# Mutating a helical minibinder against an anti-sigma factor antagonist

The starting design is a 65-residue minibinder that lays two helices against a mostly helical patch of an anti-sigma factor antagonist from Acetobacteraceae. All structures and binding outcomes here are computed, with none measured experimentally.

Target sequence: MQIATREVGKVLVIDLAGRLDSRTAGEVGDRIDAIGTGTAHQVVLNLSGLDFVSSAGLRVILRLARLLQSFGGELQIGAAQPMVAEVLRTAGFDSLLRIHATEADALRAFAA

Starting binder: MNKISIKELIEQVKNKFEKFMPLMNEIVEEKGGKLDEEDIEDIIEMSIPFTKSMLRFIEEKIKSN

Backbone model:
Amino acid sequence: MQIATREVGKVLVIDLAGRLDSRTAGEVGDRIDAIGTGTAHQVVLNLSGLDFVSSAGLRVILRLARLLQSFGGELQIGAAQPMVAEVLRTAGFDSLLRIHATEADALRAFAA
Amino acid sequence: MNKISIKELIEQVKNKFEKFMPLMNEIVEEKGGKLDEEDIEDIIEMSIPFTKSMLRFIEEKIKSN
């Protein structure tokens, strides 16, 4: 499981790669908590490298979304692979978060 | 005009629950059926976006009839 961060203008992009499951969720959650308490308020979670997400992974994503919301920020999601996108939709995450087919679409949504 | 019967609506609602419940059951199985307060809070909080999605789905189906 790999986590990388990039800055695109005012937006922080978090790239997740590998599998987000019960084995990796704790580490990812700790890393995201540290990032979420920084100065960034607009965050895109790029899931293009994520092959799998479990309920433990969904809990991590929800926690990040809530943390950003408490600071007046927003989490958007981009580039989820079909299997991961289906899990997000099944859990109703499209009713909570703006989800886009690409990172570029998510970045454009923040600039609007 | 694509109308849906009440029976079809109920079946589609059941199907959405049937897909959602395994996700919640993963949390229970990982803990061997012994959930702490944090696990319970997480289950409740994950249920919120699902519930909102379900309400929107039902509303849209009713309006299209």

On binder helix 1, Phe20 and Leu23 rest on target Ala91, Leu23 also touches target Thr90, and Leu23 and Glu26 hydrogen-bond to target Ser55. On helix 2, Met46 lies against target Leu58 and Arg59, and Pro49 against target Phe93 and Leu96. Salt bridges join binder Asp39 and Asp42 to target Arg59, binder Glu45 to target Arg66, and binder Arg56 to target Asp94.

Mutations are always in the binder. Each variant is built on and compared with the reference, the best design so far.

## Variant 1

The outcome of p.Glu45Val, p.Met46Glu, p.Phe50Gln and p.Ser53Arg is a large predicted loss of binding. No reliable pose emerges, so explanations rest on the old contacts. Valine cannot keep the salt bridge to target Arg66, and glutamate puts charge where methionine covered target Leu58. Either could hurt.

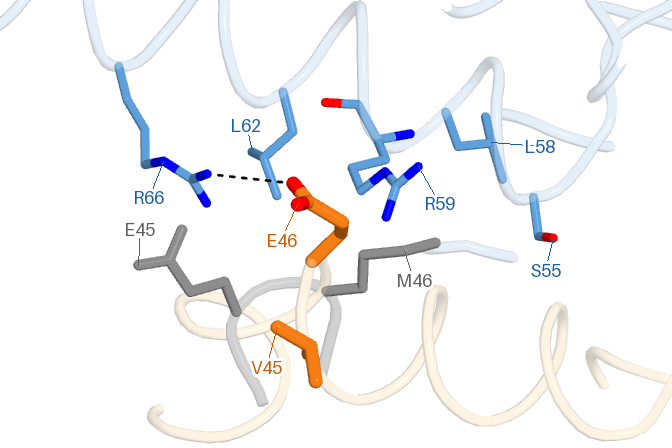
Binder p.Met46Glu and p.Glu45Val near target Leu58, Arg59 and Arg66, with old side chains gray, new ones orange and target residues blue. In every panel, a dashed line is a polar contact in that particular model; the description keeps to bonds found in a majority of the models.

## Variant 2

On a quick pass, p.Glu26Phe, p.Ile27Tyr and p.Glu38Leu seem to hurt predicted binding badly. The docking is uncertain. Phenylalanine cannot make glutamate's side-chain hydrogen bonds to target Ser55, and tyrosine may crowd target Arg59, where isoleucine sat.

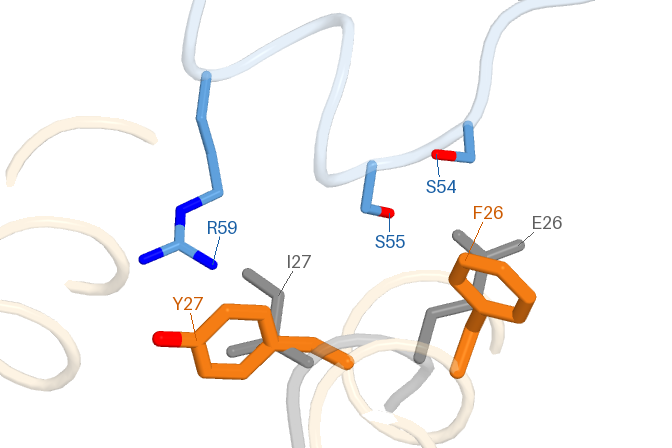
p.Glu26Phe and p.Ile27Tyr on the earlier pose, near target Ser55 and Arg59.

## Variant 3

For the p.Leu23Tyr, p.Ile27Phe, p.Glu45Ile and p.Phe50Leu variant, predicted affinity declines steeply. No clear pose remains. Tyrosine may be too bulky for leucine's place against target Thr90 and Ala91, and isoleucine cannot pair with target Arg66.

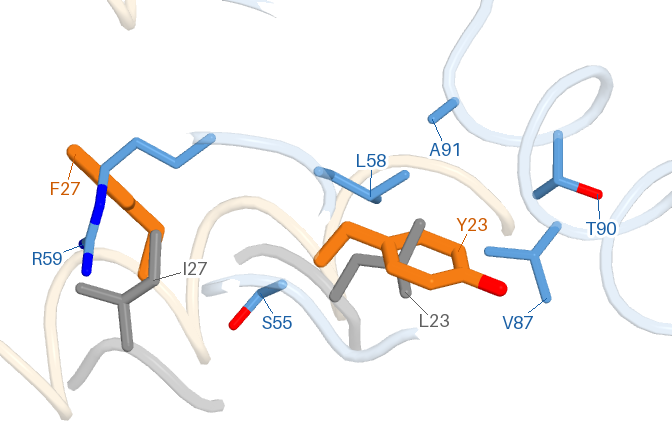
p.Leu23Tyr and p.Ile27Phe near target Arg59, Thr90 and Ala91.

## Variant 4

With p.Leu23Asp, p.Glu26His and p.Arg56Gln, predicted affinity is much worse. The binder has no settled position. Aspartate would bring charge into leucine's nonpolar contact, while the other mutations alter the partners of target Ser55 and Asp94.

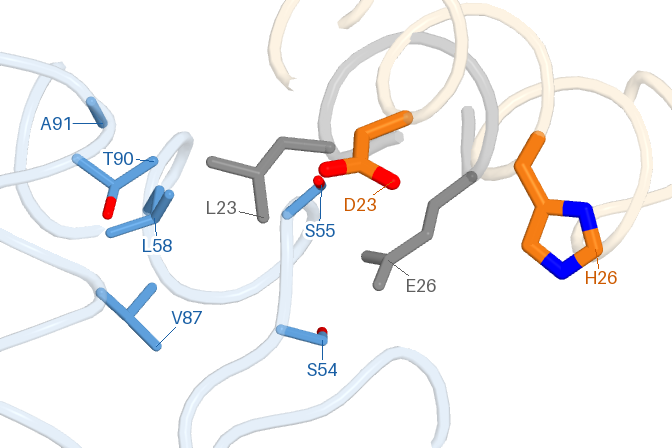
p.Leu23Asp and p.Glu26His on the earlier pose, near target Ser55, Thr90 and Ala91.

## Variant 5

Once p.Ser5Thr, p.Ile6Pro, p.Glu30Asp and p.Ser47Lys are made, the modelled interaction is severely undermined. The pose is unreliable, and contacts don't explain why: only binder Glu30 even grazed the target, at Ser22. Proline might disturb helix 1.

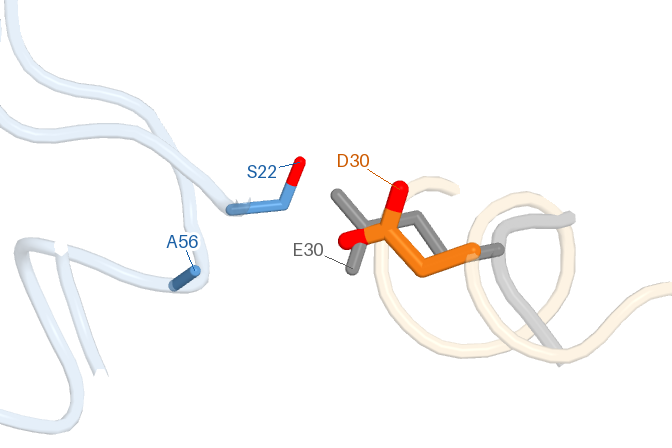
p.Glu30Asp on the earlier pose, near target Ser22 and Ala56.

## Variant 6

The predicted binding verdict on p.Glu18Lys, p.Lys31Arg and p.Met54Leu is much worse. None of these positions had a stable target contact, so the interface offers no explanation for the loss of a dependable pose.

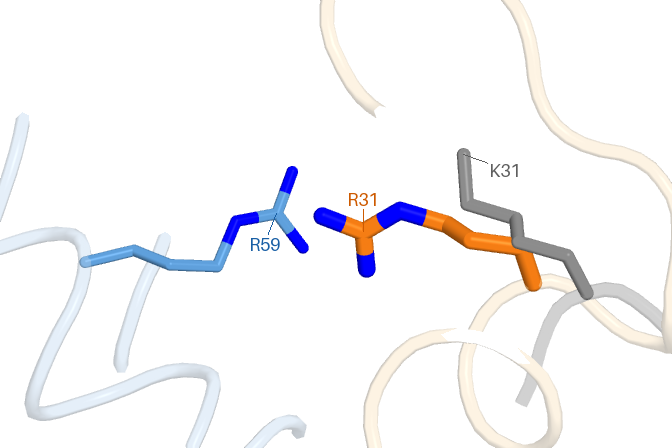
p.Lys31Arg on the earlier pose, near target Arg59.

## Variant 7

The outcome of p.Glu26His, p.Glu30Ser, p.Met46Thr and p.Ser53Gln is a large drop in computed binding. Placement is uncertain. Histidine may not reproduce glutamate's bonds to target Ser55, and threonine probably lacks methionine's reach toward target Leu58.

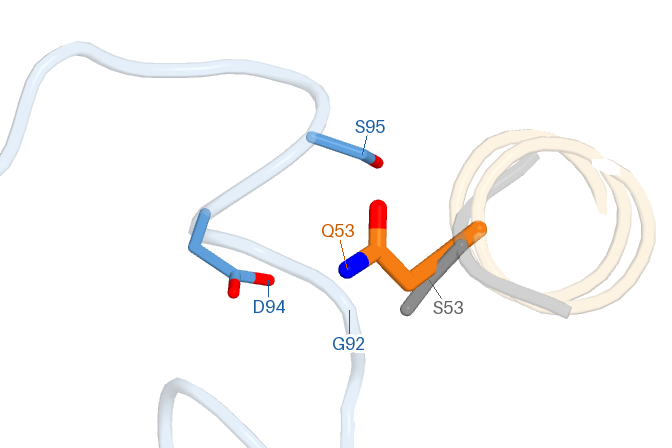
p.Ser53Gln on the earlier pose, near target Gly92, Asp94 and Ser95.

## Variant 8

At first look, p.Leu23Lys, p.Glu45Lys and p.Arg56Leu seem very harmful to predicted binding. No convincing complex forms. One lysine would put charge against target Ala91, and the other would replace attraction to target Arg66 with repulsion.

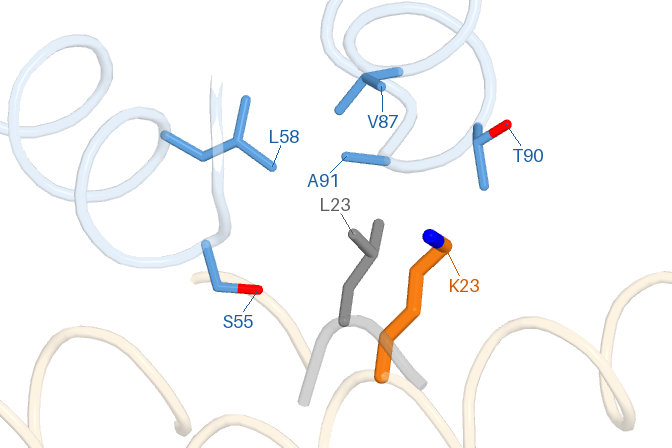
p.Leu23Lys on the earlier pose, near target Leu58, Thr90 and Ala91.

## Variant 9

For the p.Ile4Lys, p.Glu11Lys, p.Glu41Lys and p.Arg56Lys variant, predicted affinity improves. All four carry into the new reference.

The contacts don't explain the gain. None of the new lysines steadily touches the target, and both the binder Arg56 bridge to target Asp94 and the binder Asp39 bridge to target Arg59 disappear. Those pairs appear dispensable here.

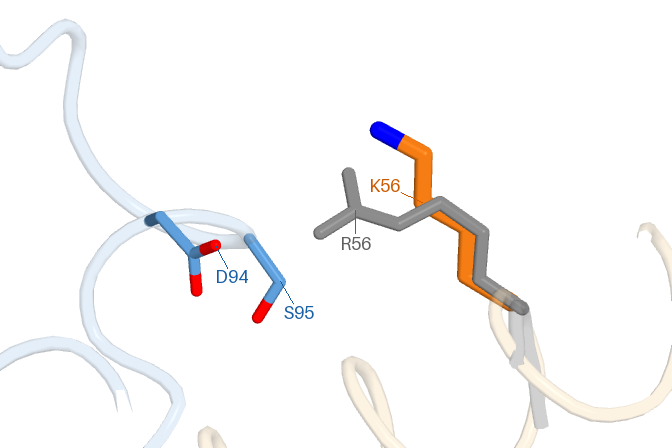
p.Arg56Lys near target Asp94 and Ser95.

## Variant 10

With p.Leu23Pro, p.Glu26Asp, p.Met46Ile and p.Lys52Arg, predicted affinity worsens sharply. The pose becomes doubtful. Proline could distort the backbone that bonds to target Ser55, and aspartate may fall short of that serine. Branched isoleucine may fit poorly where methionine met target Leu58, Arg59 and Phe93.

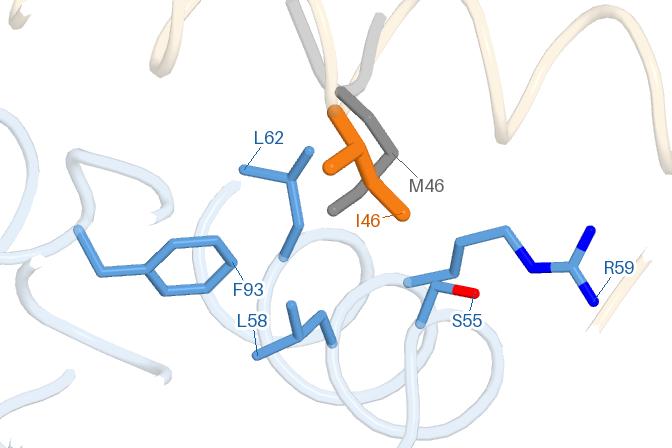
p.Met46Ile near target Leu58, Arg59 and Phe93.

## Variant 11

Once p.Glu45Val, p.Phe50Thr and p.Lys52Tyr are made, the predicted interaction is greatly weakened. No trustworthy pose results. The pairing with target Arg66 is again removed. Binder Phe50 bonded to target Ala91 through its backbone, so any harm from threonine is probably indirect.

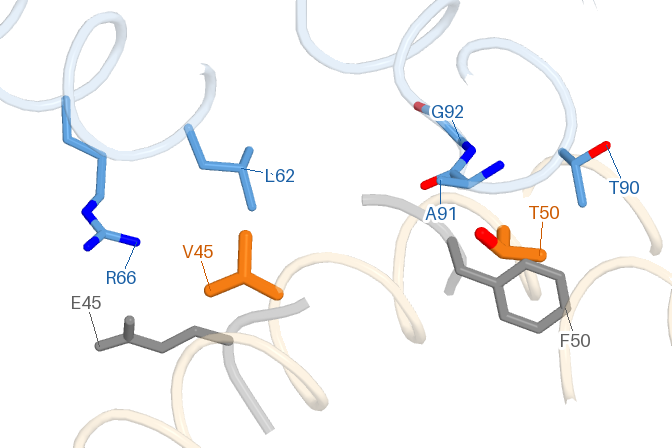
p.Glu45Val and p.Phe50Thr near target Arg66 and Ala91.

## Variant 12

The predicted binding verdict on p.Val13Leu, p.Pro49Ile and p.Met54Ile is much improved. All three join the reference.

Binder Pro49 touched target Phe93 and made a backbone hydrogen bond to target Ser95. Isoleucine gives up that bond but nestles against target Leu62, Gly92, Phe93 and Leu96. Covering this hydrophobic patch plausibly helps, though the other two mutations, without steady target contacts, could act through the fold.

Elsewhere, binder Lys19 and Asp39 gain salt bridges to target Glu86 and Arg59, respectively. Binder Met46 leaves target Arg59, and binder Phe50 loses its bond to target Ala91.

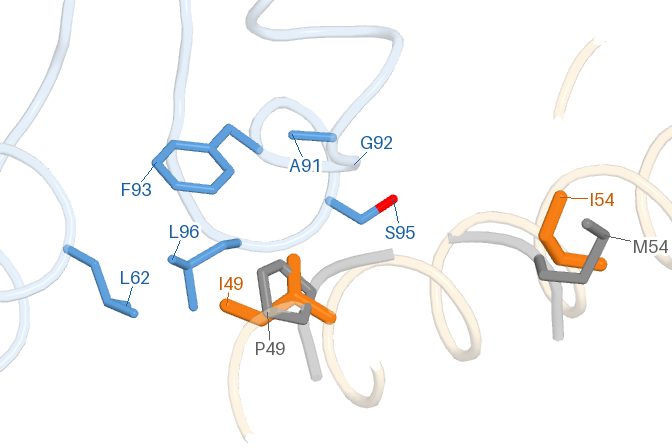
p.Pro49Ile and p.Met54Ile, with target Leu62, Gly92, Phe93 and Leu96.

## Variant 13

The outcome of p.Ile27Met, p.Glu38Leu, p.Asp42Met and p.Lys56Arg is a large predicted loss of binding. Binder Met27 keeps isoleucine's contacts, but Met42 swaps the salt bridge to target Arg59 for packing alone, on target Arg59 and Leu62. Binder Leu23 loses its bond to target Ser55, and Ile49 slips off target Phe93. A new bridge from binder Glu30 to target Arg59 apparently cannot compensate.

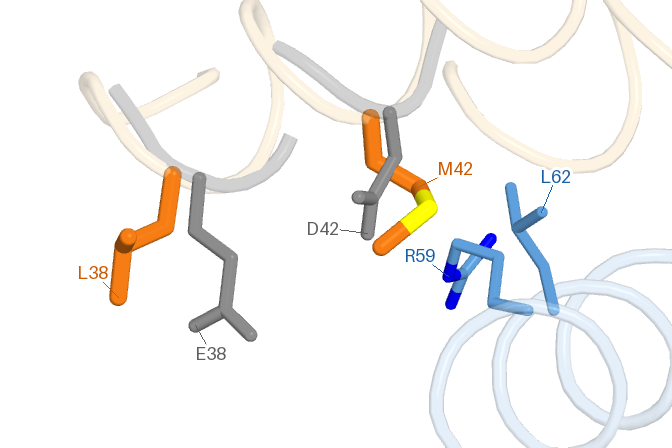
p.Asp42Met and p.Glu38Leu near target Arg59 and Leu62.

## Variant 14

On a quick pass, p.Phe20Val, p.Leu23Ala, p.Glu26Arg and p.Glu38Pro seem to cut predicted binding heavily. The docking is unresolved. Smaller side chains would cover less of target Thr90 and Ala91, and arginine cannot accept hydrogen bonds from target Ser55 as glutamate can.

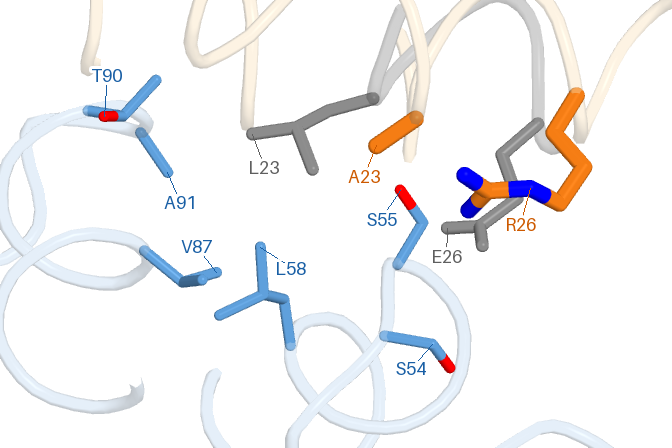
p.Leu23Ala and p.Glu26Arg on the earlier pose, near target Ser55, Thr90 and Ala91.

## Variant 15

For the p.Asn15Ser, p.Lys41Glu, p.Ile49Pro and p.Lys56Met variant, predicted affinity falls a long way. Proline regains the bond to target Ser95 and keeps target Phe93, but loses target Leu62, Gly92 and Leu96. Binder Met56 leans on target Ser95, and binder Glu30 replaces Asp39 in pairing with target Arg59. This reversal supports isoleucine at position 49 without isolating it.

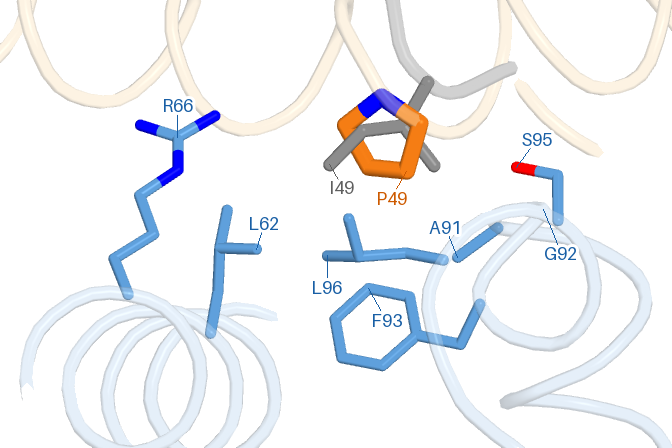
p.Ile49Pro near target Leu62, Phe93, Ser95 and Leu96.

## Variant 16

With p.Lys19His, p.Leu23Tyr and p.Ser53Asn, expected affinity is far lower. No firm pose is found. Mostly neutral histidine is a poor substitute for lysine opposite target Glu86, tyrosine may again crowd target Ala91, and asparagine adds bulk beside target Gly92.

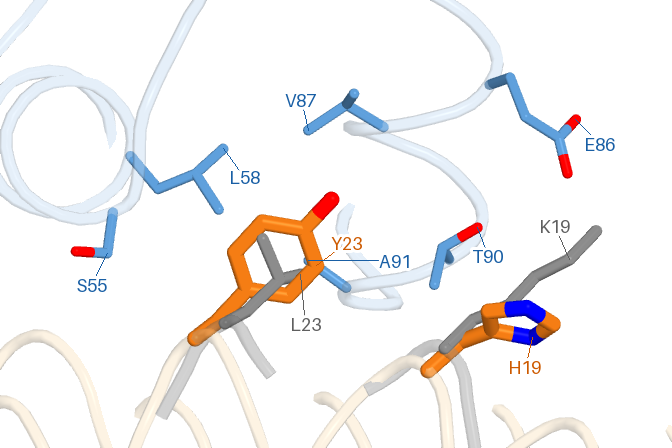
p.Leu23Tyr and p.Lys19His near target Glu86, Thr90 and Ala91.

## Variant 17

Once p.Leu23Lys, p.Ile27Asn, p.Glu45Asp and p.Lys56Arg are made, the computed interaction is badly undermined. Its geometry is uncertain. Polar groups replace nonpolar side chains beside target Ala91 and Arg59, and aspartate, though still acidic, may not reach target Arg66.

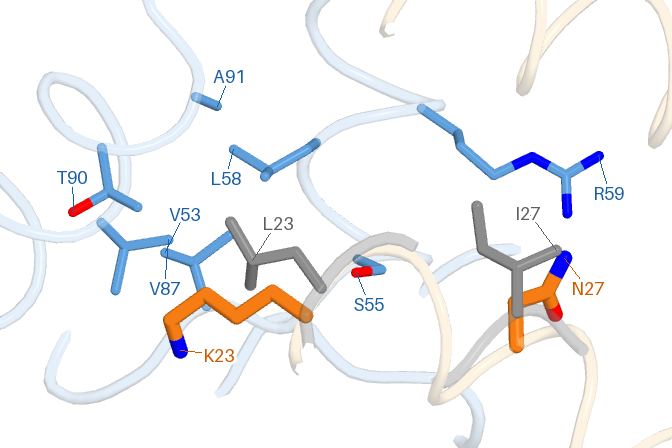
p.Leu23Lys and p.Ile27Asn on the earlier pose, near target Ser55, Arg59 and Ala91.

## Variant 18

The predicted binding verdict on p.Glu26Gln, p.Glu30Asp, p.Ser47Thr and p.Ile49Phe is far worse. The binder cannot be placed reliably. Phenylalanine may overfill isoleucine's spot by target Phe93 and Leu96, or neutral glutamine may hold target Ser55 less well.

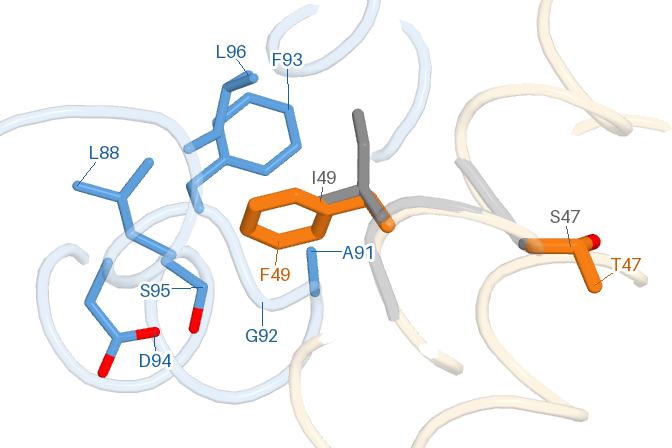
p.Ile49Phe and p.Ser47Thr on the earlier pose, near target Gly92, Phe93 and Leu96.

## The best design

Variant 12 is the overall best, with a confidently modelled interface and far better predicted binding than the start. It carries p.Ile4Lys, p.Glu11Lys, p.Val13Leu, p.Glu41Lys, p.Pro49Ile, p.Met54Ile and p.Arg56Lys.

Final binder: MNKKSIKELIKQLKNKFEKFMPLMNEIVEEKGGKLDEEDIKDIIEMSIIFTKSILKFIEEKIKSN

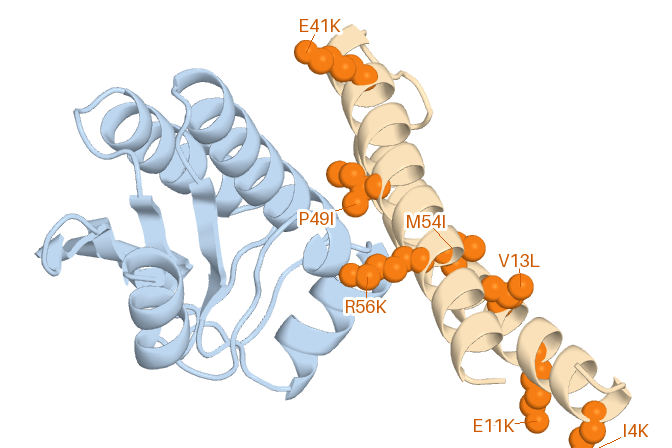
The final complex, target pale blue and binder pale orange, with side chains changed from the start as orange spheres.

## What this target wants

Because mutations came in groups, each preference is an inference. The predictions favor hydrophobic side chains of fitting size: binder Ile49 against target Leu62, Phe93 and Leu96, binder Phe20 and Leu23 over target Ala91, binder Met46 on target Leu58, and binder Ile27 beside target Ser55 and Arg59.

Around these, they favor binder Glu26 hydrogen-bonding to target Ser55, binder Asp42 and Glu45 facing target Arg59 and Arg66, and perhaps binder Lys19 opposite target Glu86. A salt bridge to target Asp94 looks optional.

They disfavor charge or size changes at binder position 23, removing or shortening the acids at 26 and 45, and proline or phenylalanine in place of Ile49. Even mutations away from the interface can come with large predicted losses.